Q: The target is a TfoX/Sxy family protein from Actinomycetes: MVYSEDLADRVRATLGPRTPFDERKMFGGLAFLVGMRMAVAVAGNDLMVRVGTDGLAAALDRGAGPMAMGGRTMSGWVLVDGAQVADPDDLDAWLTTGVEVARAEPPRSPR

The starting nanobody, numbered sequentially, is: QVQLQESGGGLVQPGGSLRLSCAASGRTGDMITASWFRQAPGKEREFVAVASYIYDVTFYADSVQGRFTVSRDDAKNTVYLQMNSLKPEDTAVYYCAIRFRTSSGRSKRYWGQGTQVTVSS

Predicted structure:
């Protein structure tokens, strides 16, 4: 399990004042859950963000990339490389997106 | 400072084609994304298309899929929207938006001022 502890700490510091969250280790990363739903995850030096199927176009327009895991396209998720979230305001904006989407969508069953 | 200028709009009959251009001038970094939006009278601005050059993917709104194509000429710092099989529902002001990498390694998005497309008999 390899993920940036610095980025994870920044996620904790940003989310902590705003909302209760849980952490869950996953293959290759660390997931952050709001309620029972994953909102974002740290994988390597990058941030995975839940954007929903309706949010994909806007997220790509913001510079995020498509997400695939285990050979499957993970529709409703995008990958944001670490350089794009080096600025605290940019990180905050992406975390806000993931948290708001996670609160609005029903949870998916883990596999 | 970067400025974007759209061109190529006009009046066209249903079934016709138009090619919009979006030329960037000024100092730019690498082009990260190019997007097209449109706004019809009395409606909210809506997404049309996005190309991500970092990830080499393109995504289109369902209403234009198969009819519209985004492309670019990197040497001219210009993005294109080819619009085929135009319908009256495509009537709108079309806006380009291009995101460029800045010297700090971040990015900034710039908007053009729009070009009118009218599809009418």
């Amino acid at each position: 399990m390899v993920y940036s502890e610095d980025l994870a700490d920044r996620v904790r510091a940003t989310l902590g004042p705003r909302t209760p969250f849980d952490e869950r280790k996953m293959f290759g990363g660390l997931a952050f859950l709001v309620g029972m739903r994953m909102a974002v995850a740290v994988a390597g030096n990058d941030l995975m963000v839940r954007v929903g199927t309706d949010g994909l176009a806007a997220a790509l327009d913001r510079g995020a990339g498509p997400m695939a895991m285990g050979g499957r396209t993970m529709s409703g998720w995008v990958l944001v490389d670490g350089a794009q979230v080096a600025d605290p305001d940019d990180l905050d904006a992406w975390l806000t997106t993931g948290v708001e989407v996670a609160r609005a969508e029903p949870p998916r069953s883990p596999r | 400072q970067v400025q974007l200028q759209e061109s190529g709009g006009g009046l066209v009959q249903p079934g016709g084609s138009l090619r919009l251009s979006c030329a960037a001038s000024g100092r730019t970094g690498d082009m990260i994304t190019a997007s097209w939006f449109r706004q019809a009278p009395g409606k909210e601005r809506e997404f049309v298309a996005v190309a991500s050059y970092i990830y080499d993917v393109t995504f289109y709104a369902d209403s234009v899929q198969g009819r519209f194509t985004v492309s670019r000429d990197d040497a001219k710092n210009t993005v294109y929207l080819q619009m085929n099989s135009l319908k009256p529902e495509d009537t709108a002001v079309y806006y380009c938006a291009i995101r460029f990498r800045t010297s700090s390694g971040r990015s900034k998005r710039y908007w053009g001022q729009g070009t009118q497309v009218t599809v009418s008999s």

A: All structures and binding effects here are model predictions, and experiments might show something different.

Q: Nanobody V57, in CDR2, rests against target P66. What does V57M do?

A: It is predicted to be deleterious, so the starting design remains the incumbent. No reliable binding pose emerges; perhaps flexible methionine fits the proline ring less well than compact valine.

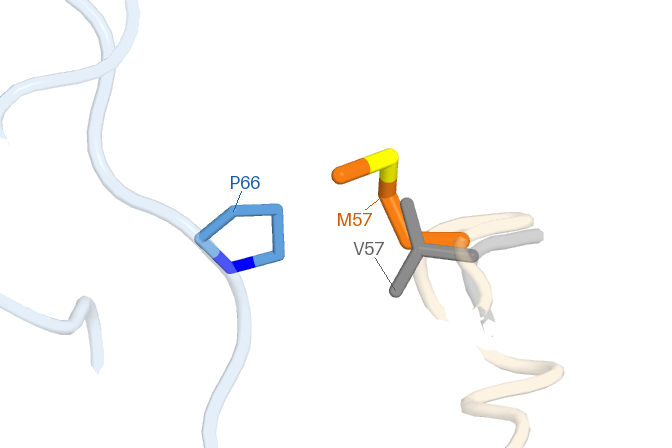
V57M near target P66, with the old side chain gray, the new one orange and target residues blue. Only one of the repeated predictions is pictured each time, with dashes for its possible hydrogen bonds; a bond that most other predictions lack is treated as absent in the text.

Q: In CDR3, R106 forms salt bridges with target D87 and D90, and R109 with target D61. What about R106Y/R109H?

A: The design scores below the incumbent, and its pose is uncertain. Removing positive charges that face aspartates is a plausible cost, though either mutation could be responsible.

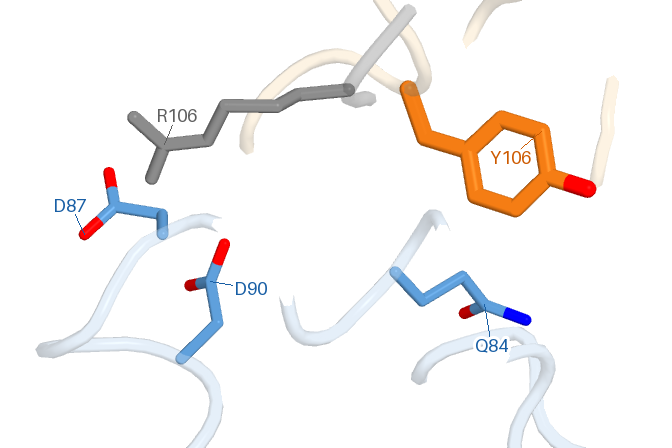
R106Y with target Q84, D87 and D90.

Q: S52, in CDR2, only grazes target A64. How does S52N fare?

A: It is predicted to bind better and becomes the incumbent. N52 hydrogen-bonds to the target backbone at L60 and A64, probably because its amide reaches farther than serine's hydroxyl. Nanobody T33 also settles against target D61, and I54 against target G63.

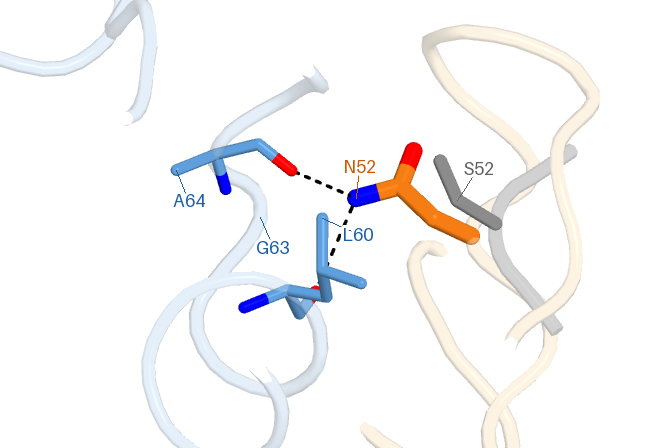
S52N with target L60, G63 and A64.

Q: Besides that I54 contact, neighboring Y55 lies along target A64, G65 and P66. What happens with I54T/Y55R?

A: There is a large predicted loss, with no dependable pose. Both replacements are more polar and may suit this loop of small, uncharged residues poorly, but their effects are not separated here.

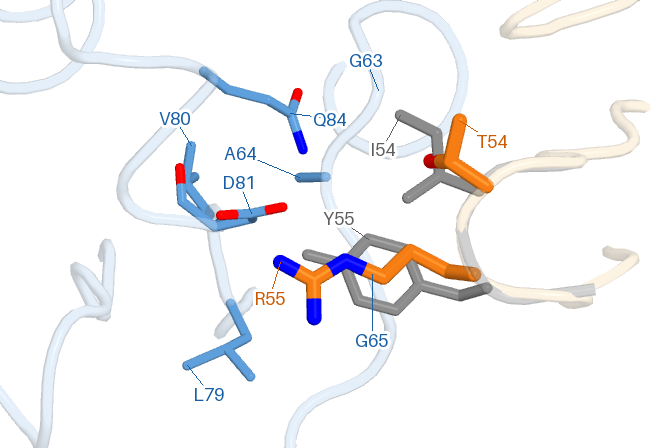
I54T/Y55R laid onto the incumbent's pose, near target G63, A64 and G65.

Q: V50, also in CDR2, touches target L60 and D61. And V50I/Y55F, which also alters the tyrosine on the target loop?

A: It scores far below the incumbent and cannot be placed reliably. Adding a methylene at 50 or removing the hydroxyl at 55 could each be to blame.

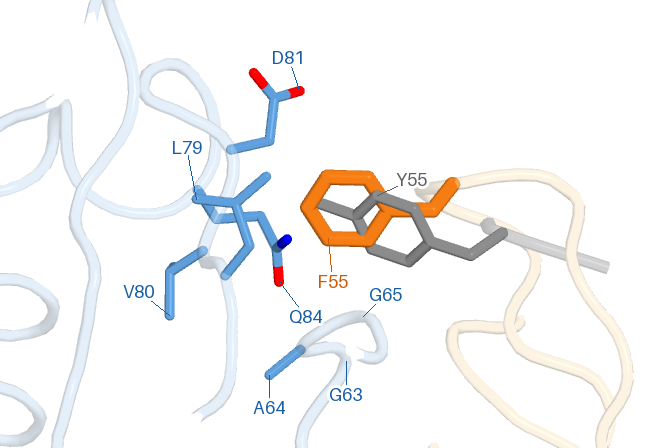
Y55F with target G63, A64, G65, L79 and D81.

Q: What about V50I alone, at that same contact with target L60 and D61?

A: It is predicted to bind far worse, again without a trustworthy pose. The space against the target helix seems too tight for isoleucine. This mutation could account for the previous loss, leaving the effect of Y55F unknown.

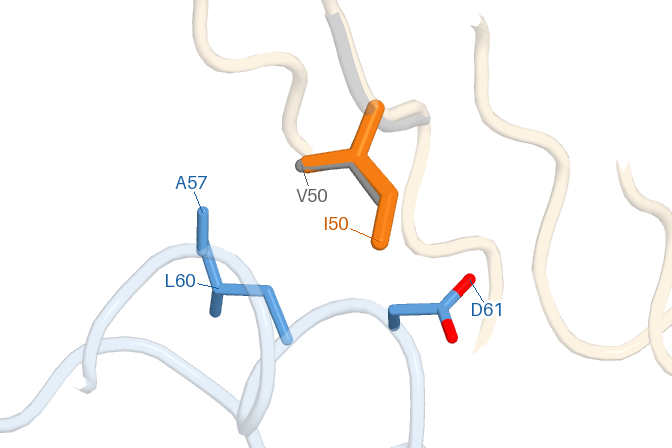
V50I laid onto the incumbent's pose, beside target A57, L60 and D61.

Q: N52 hydrogen-bonds to the backbone of target L60 and A64. How does N52T compare?

A: It scores below the incumbent. T52 touches target L60 but lacks those hydrogen bonds, and nanobody I54 loses target G63. Like serine, threonine is probably too short to replace the amide.

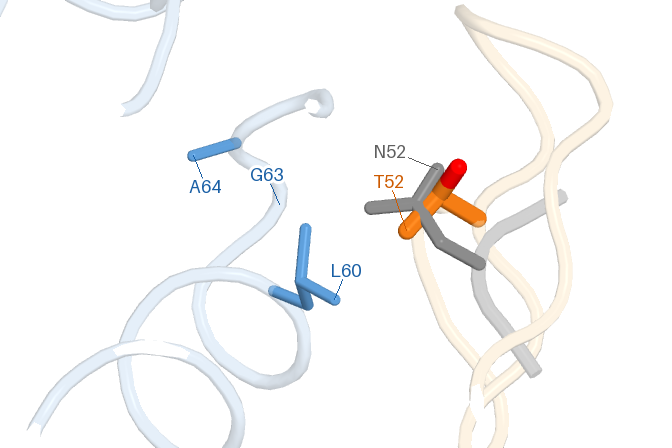
N52T with target L60, G63 and A64.

Q: Y55 covers target A64 through P66. What does Y55R do by itself?

A: It is predicted to be strongly deleterious, and the pose is unresolved. A flexible, charged chain likely cannot replace a flat ring against this loop. The earlier loss with I54T therefore says little about threonine.

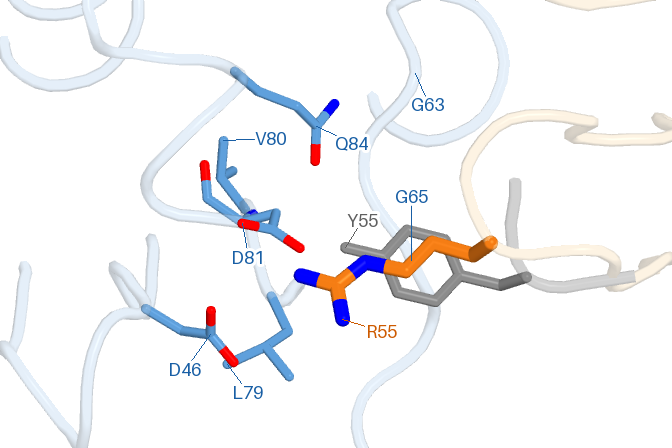
Y55R with nearby target residues, including G63, G65, L79 and D81.

Q: R99, in CDR3, makes a salt bridge and a backbone hydrogen bond with target D61, and contacts target R62. What comes of R99S?

A: A predicted loss. S99 only brushes target D61, apparently lacking the length and charge to keep arginine's interactions.

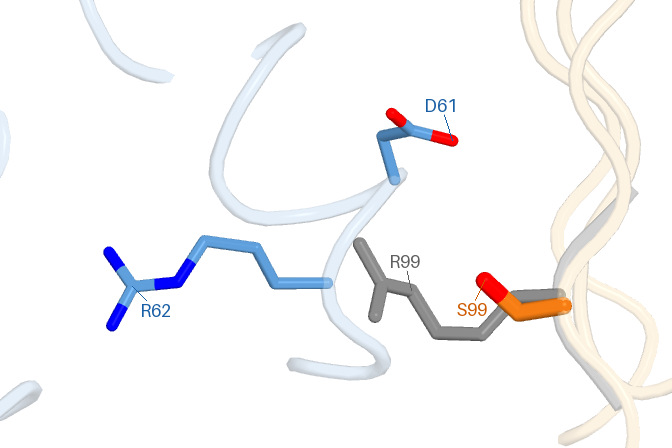
R99S with target D61 and R62.

Q: F59, in CDR2, sits against target L56, A57 and L60. What about F59M?

A: This is predicted to be beneficial, making it the incumbent, with N52 retained. M59 touches the same residues, so the contacts alone do not explain the gain. A flexible hydrophobic chain may conform better to the helix than a rigid ring.

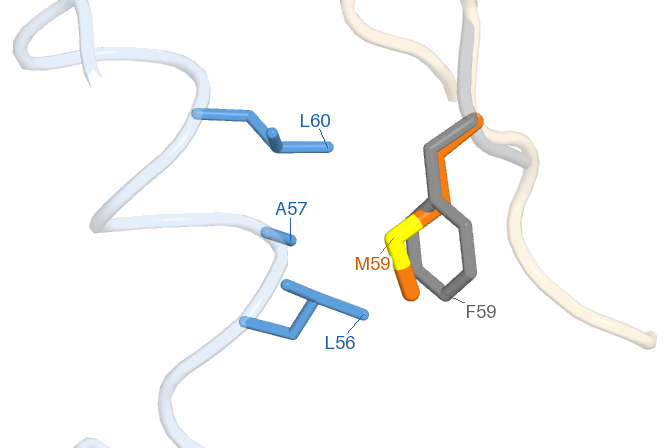
F59M with target L56, A57 and L60.

Q: T33, in CDR1, touches target D61 and hydrogen-bonds to its backbone. Y55 now contacts target A64 and G65 and hydrogen-bonds to the backbone of target L79 and D81. How does T33N/Y55F do?

A: It scores far below the incumbent, with no credible pose. Phenylalanine lacks the hydroxyl for such bonds, and asparagine may crowd target D61, but neither explanation is isolated.

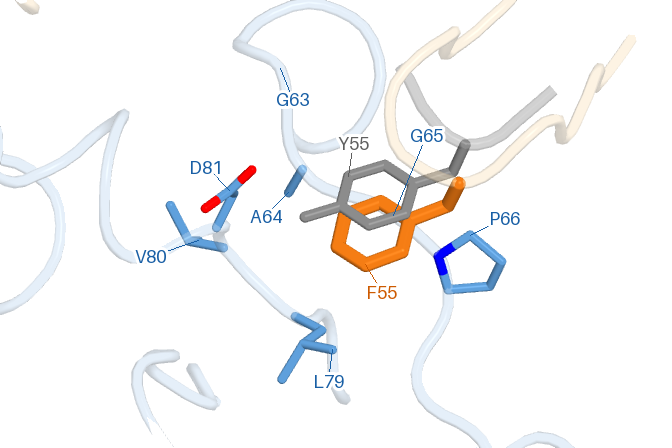
Y55F with target A64, G65, P66, L79 and D81.

Q: I32, in CDR1, skims target G63, while R99 engages target D61 and R62. What is the result of I32Y/R99L?

A: The design is predicted to bind worse. Y32 reaches target Q84, and L99 keeps target R62 but gives up the bonds to D61. Nanobody R106 also loses its salt bridge to target D90. As with R99S, the missing arginine is a likely cause, though Y32 may contribute.

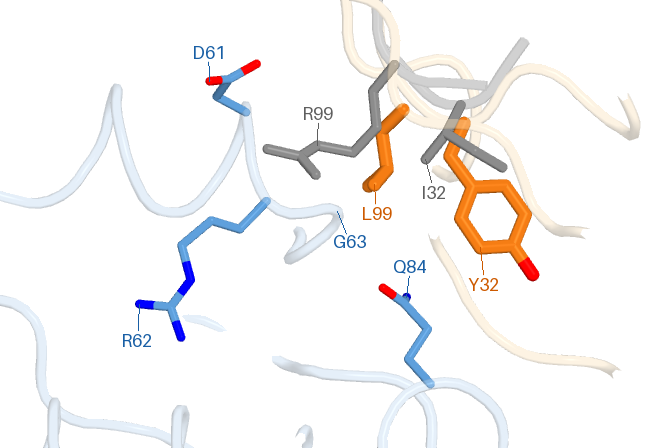
I32Y/R99L with target D61, R62, G63 and Q84.

Q: I54 leans on target G63, and R109 pairs with target D61. And I54S/R109M?

A: The predicted loss is large, and no pose is well supported. The design sheds both a hydrophobic side chain and a charge partner for target D61; either could matter.

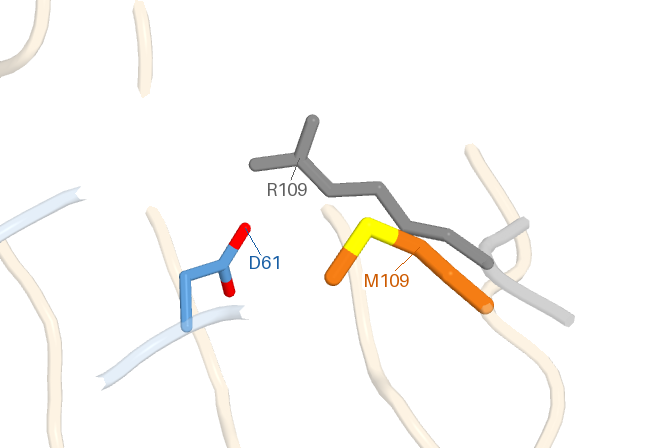
R109M with target D61.

Q: K108, in CDR3, has no consistent target contact. What does K108E do?

A: It is predicted to be neutral and is not kept. E108 makes no stable contact either, which probably explains why the charge reversal is tolerated. Nanobody Y55 loses its hydrogen bond to the target D81 backbone without evident cost.

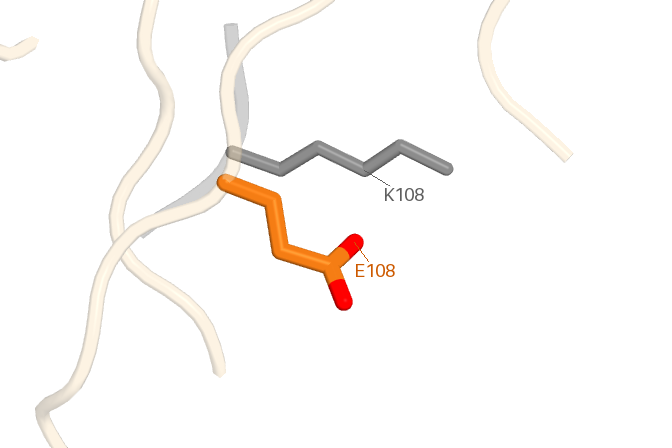
K108E, with no target residue close enough to draw.

Q: R101, in CDR3, makes no lasting contact, whereas R106 pairs with target D87 and D90. How does R101P/R106Y fare?

A: It scores above the incumbent and replaces it. Y106 lies against target Q84 and uses its own backbone to hydrogen-bond with target D90, while nanobody G105 gains a backbone hydrogen bond to target D87. P101 stays off the target but may stiffen CDR3. Neither mutation can be credited alone. Still, the salt bridges at 106 appear dispensable, casting suspicion on R109H in the earlier pairing, although the backgrounds differ.

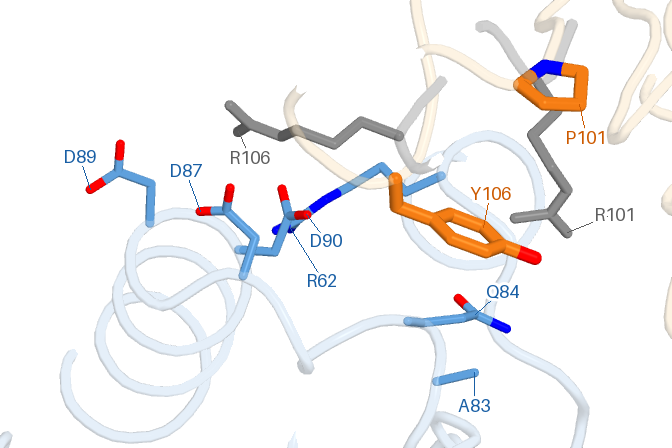
R101P/R106Y with target residues including Q84, D87 and D90.

Q: T33 touches target D61 and bonds to its backbone, while Y106 meets target Q84 and D90. What about T33A/Y106F?

A: It brings a predicted gain and becomes the incumbent. A33 still touches target D61 without the hydrogen bond, and F106 preserves the tyrosine's contacts. Nanobody V50 adds contact with target A57 and N52 nestles against target L60, while G105 loses its bond to target D87. Alanine may let the helix sit closer, but the two mutations' contributions cannot be separated.

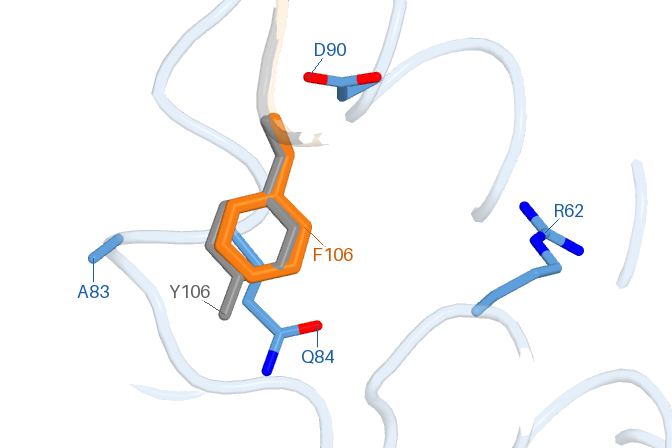
Y106F with target R62, A83, Q84 and D90.

Q: Which design is best overall?

A: That one, carrying T33A/S52N/F59M/R101P/R106F. It is predicted to bind far better than the start, with a confidently modelled interface.

Its sequence is: QVQLQESGGGLVQPGGSLRLSCAASGRTGDMIAASWFRQAPGKEREFVAVANYIYDVTMYADSVQGRFTVSRDDAKNTVYLQMNSLKPEDTAVYYCAIRFPTSSGFSKRYWGQGTQVTVSS

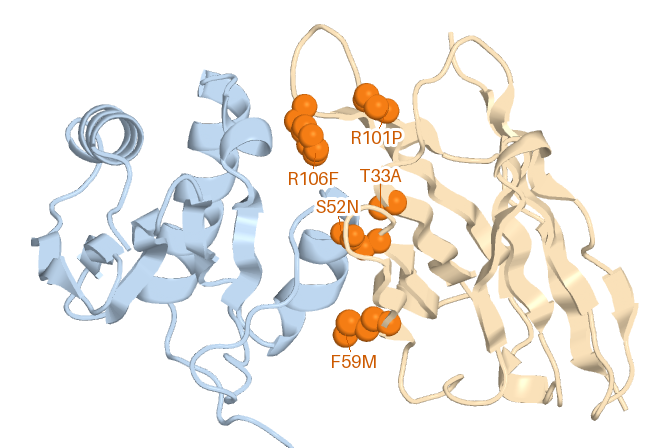
The final complex, with the target pale blue, the nanobody pale orange and side chains that differ from the start as orange spheres.

Q: What does this target want from a binder?

A: The predictions favor surrounding target D61 with nanobody arginines at 99 and 109, a hydrogen bond from S35 and a small residue at 33. Along the same target helix, L56, A57 and L60 suit closely fitting hydrophobic side chains, supplied by nanobody F47, V50 and M59.

Asparagine is favored at nanobody position 52, where it reaches the target backbone. The target loop from G63 to P66 is met by nanobody I54, Y55 and V57, and target Q84 accommodates an aromatic ring at 106, with proline at 101. The preferences at 33, 54, 101, 106 and 109 rest on paired mutations and are less certain.

The predictions argue against enlarging V50 or V57, putting arginine at 55, shortening N52 or removing the positive charges around target D61.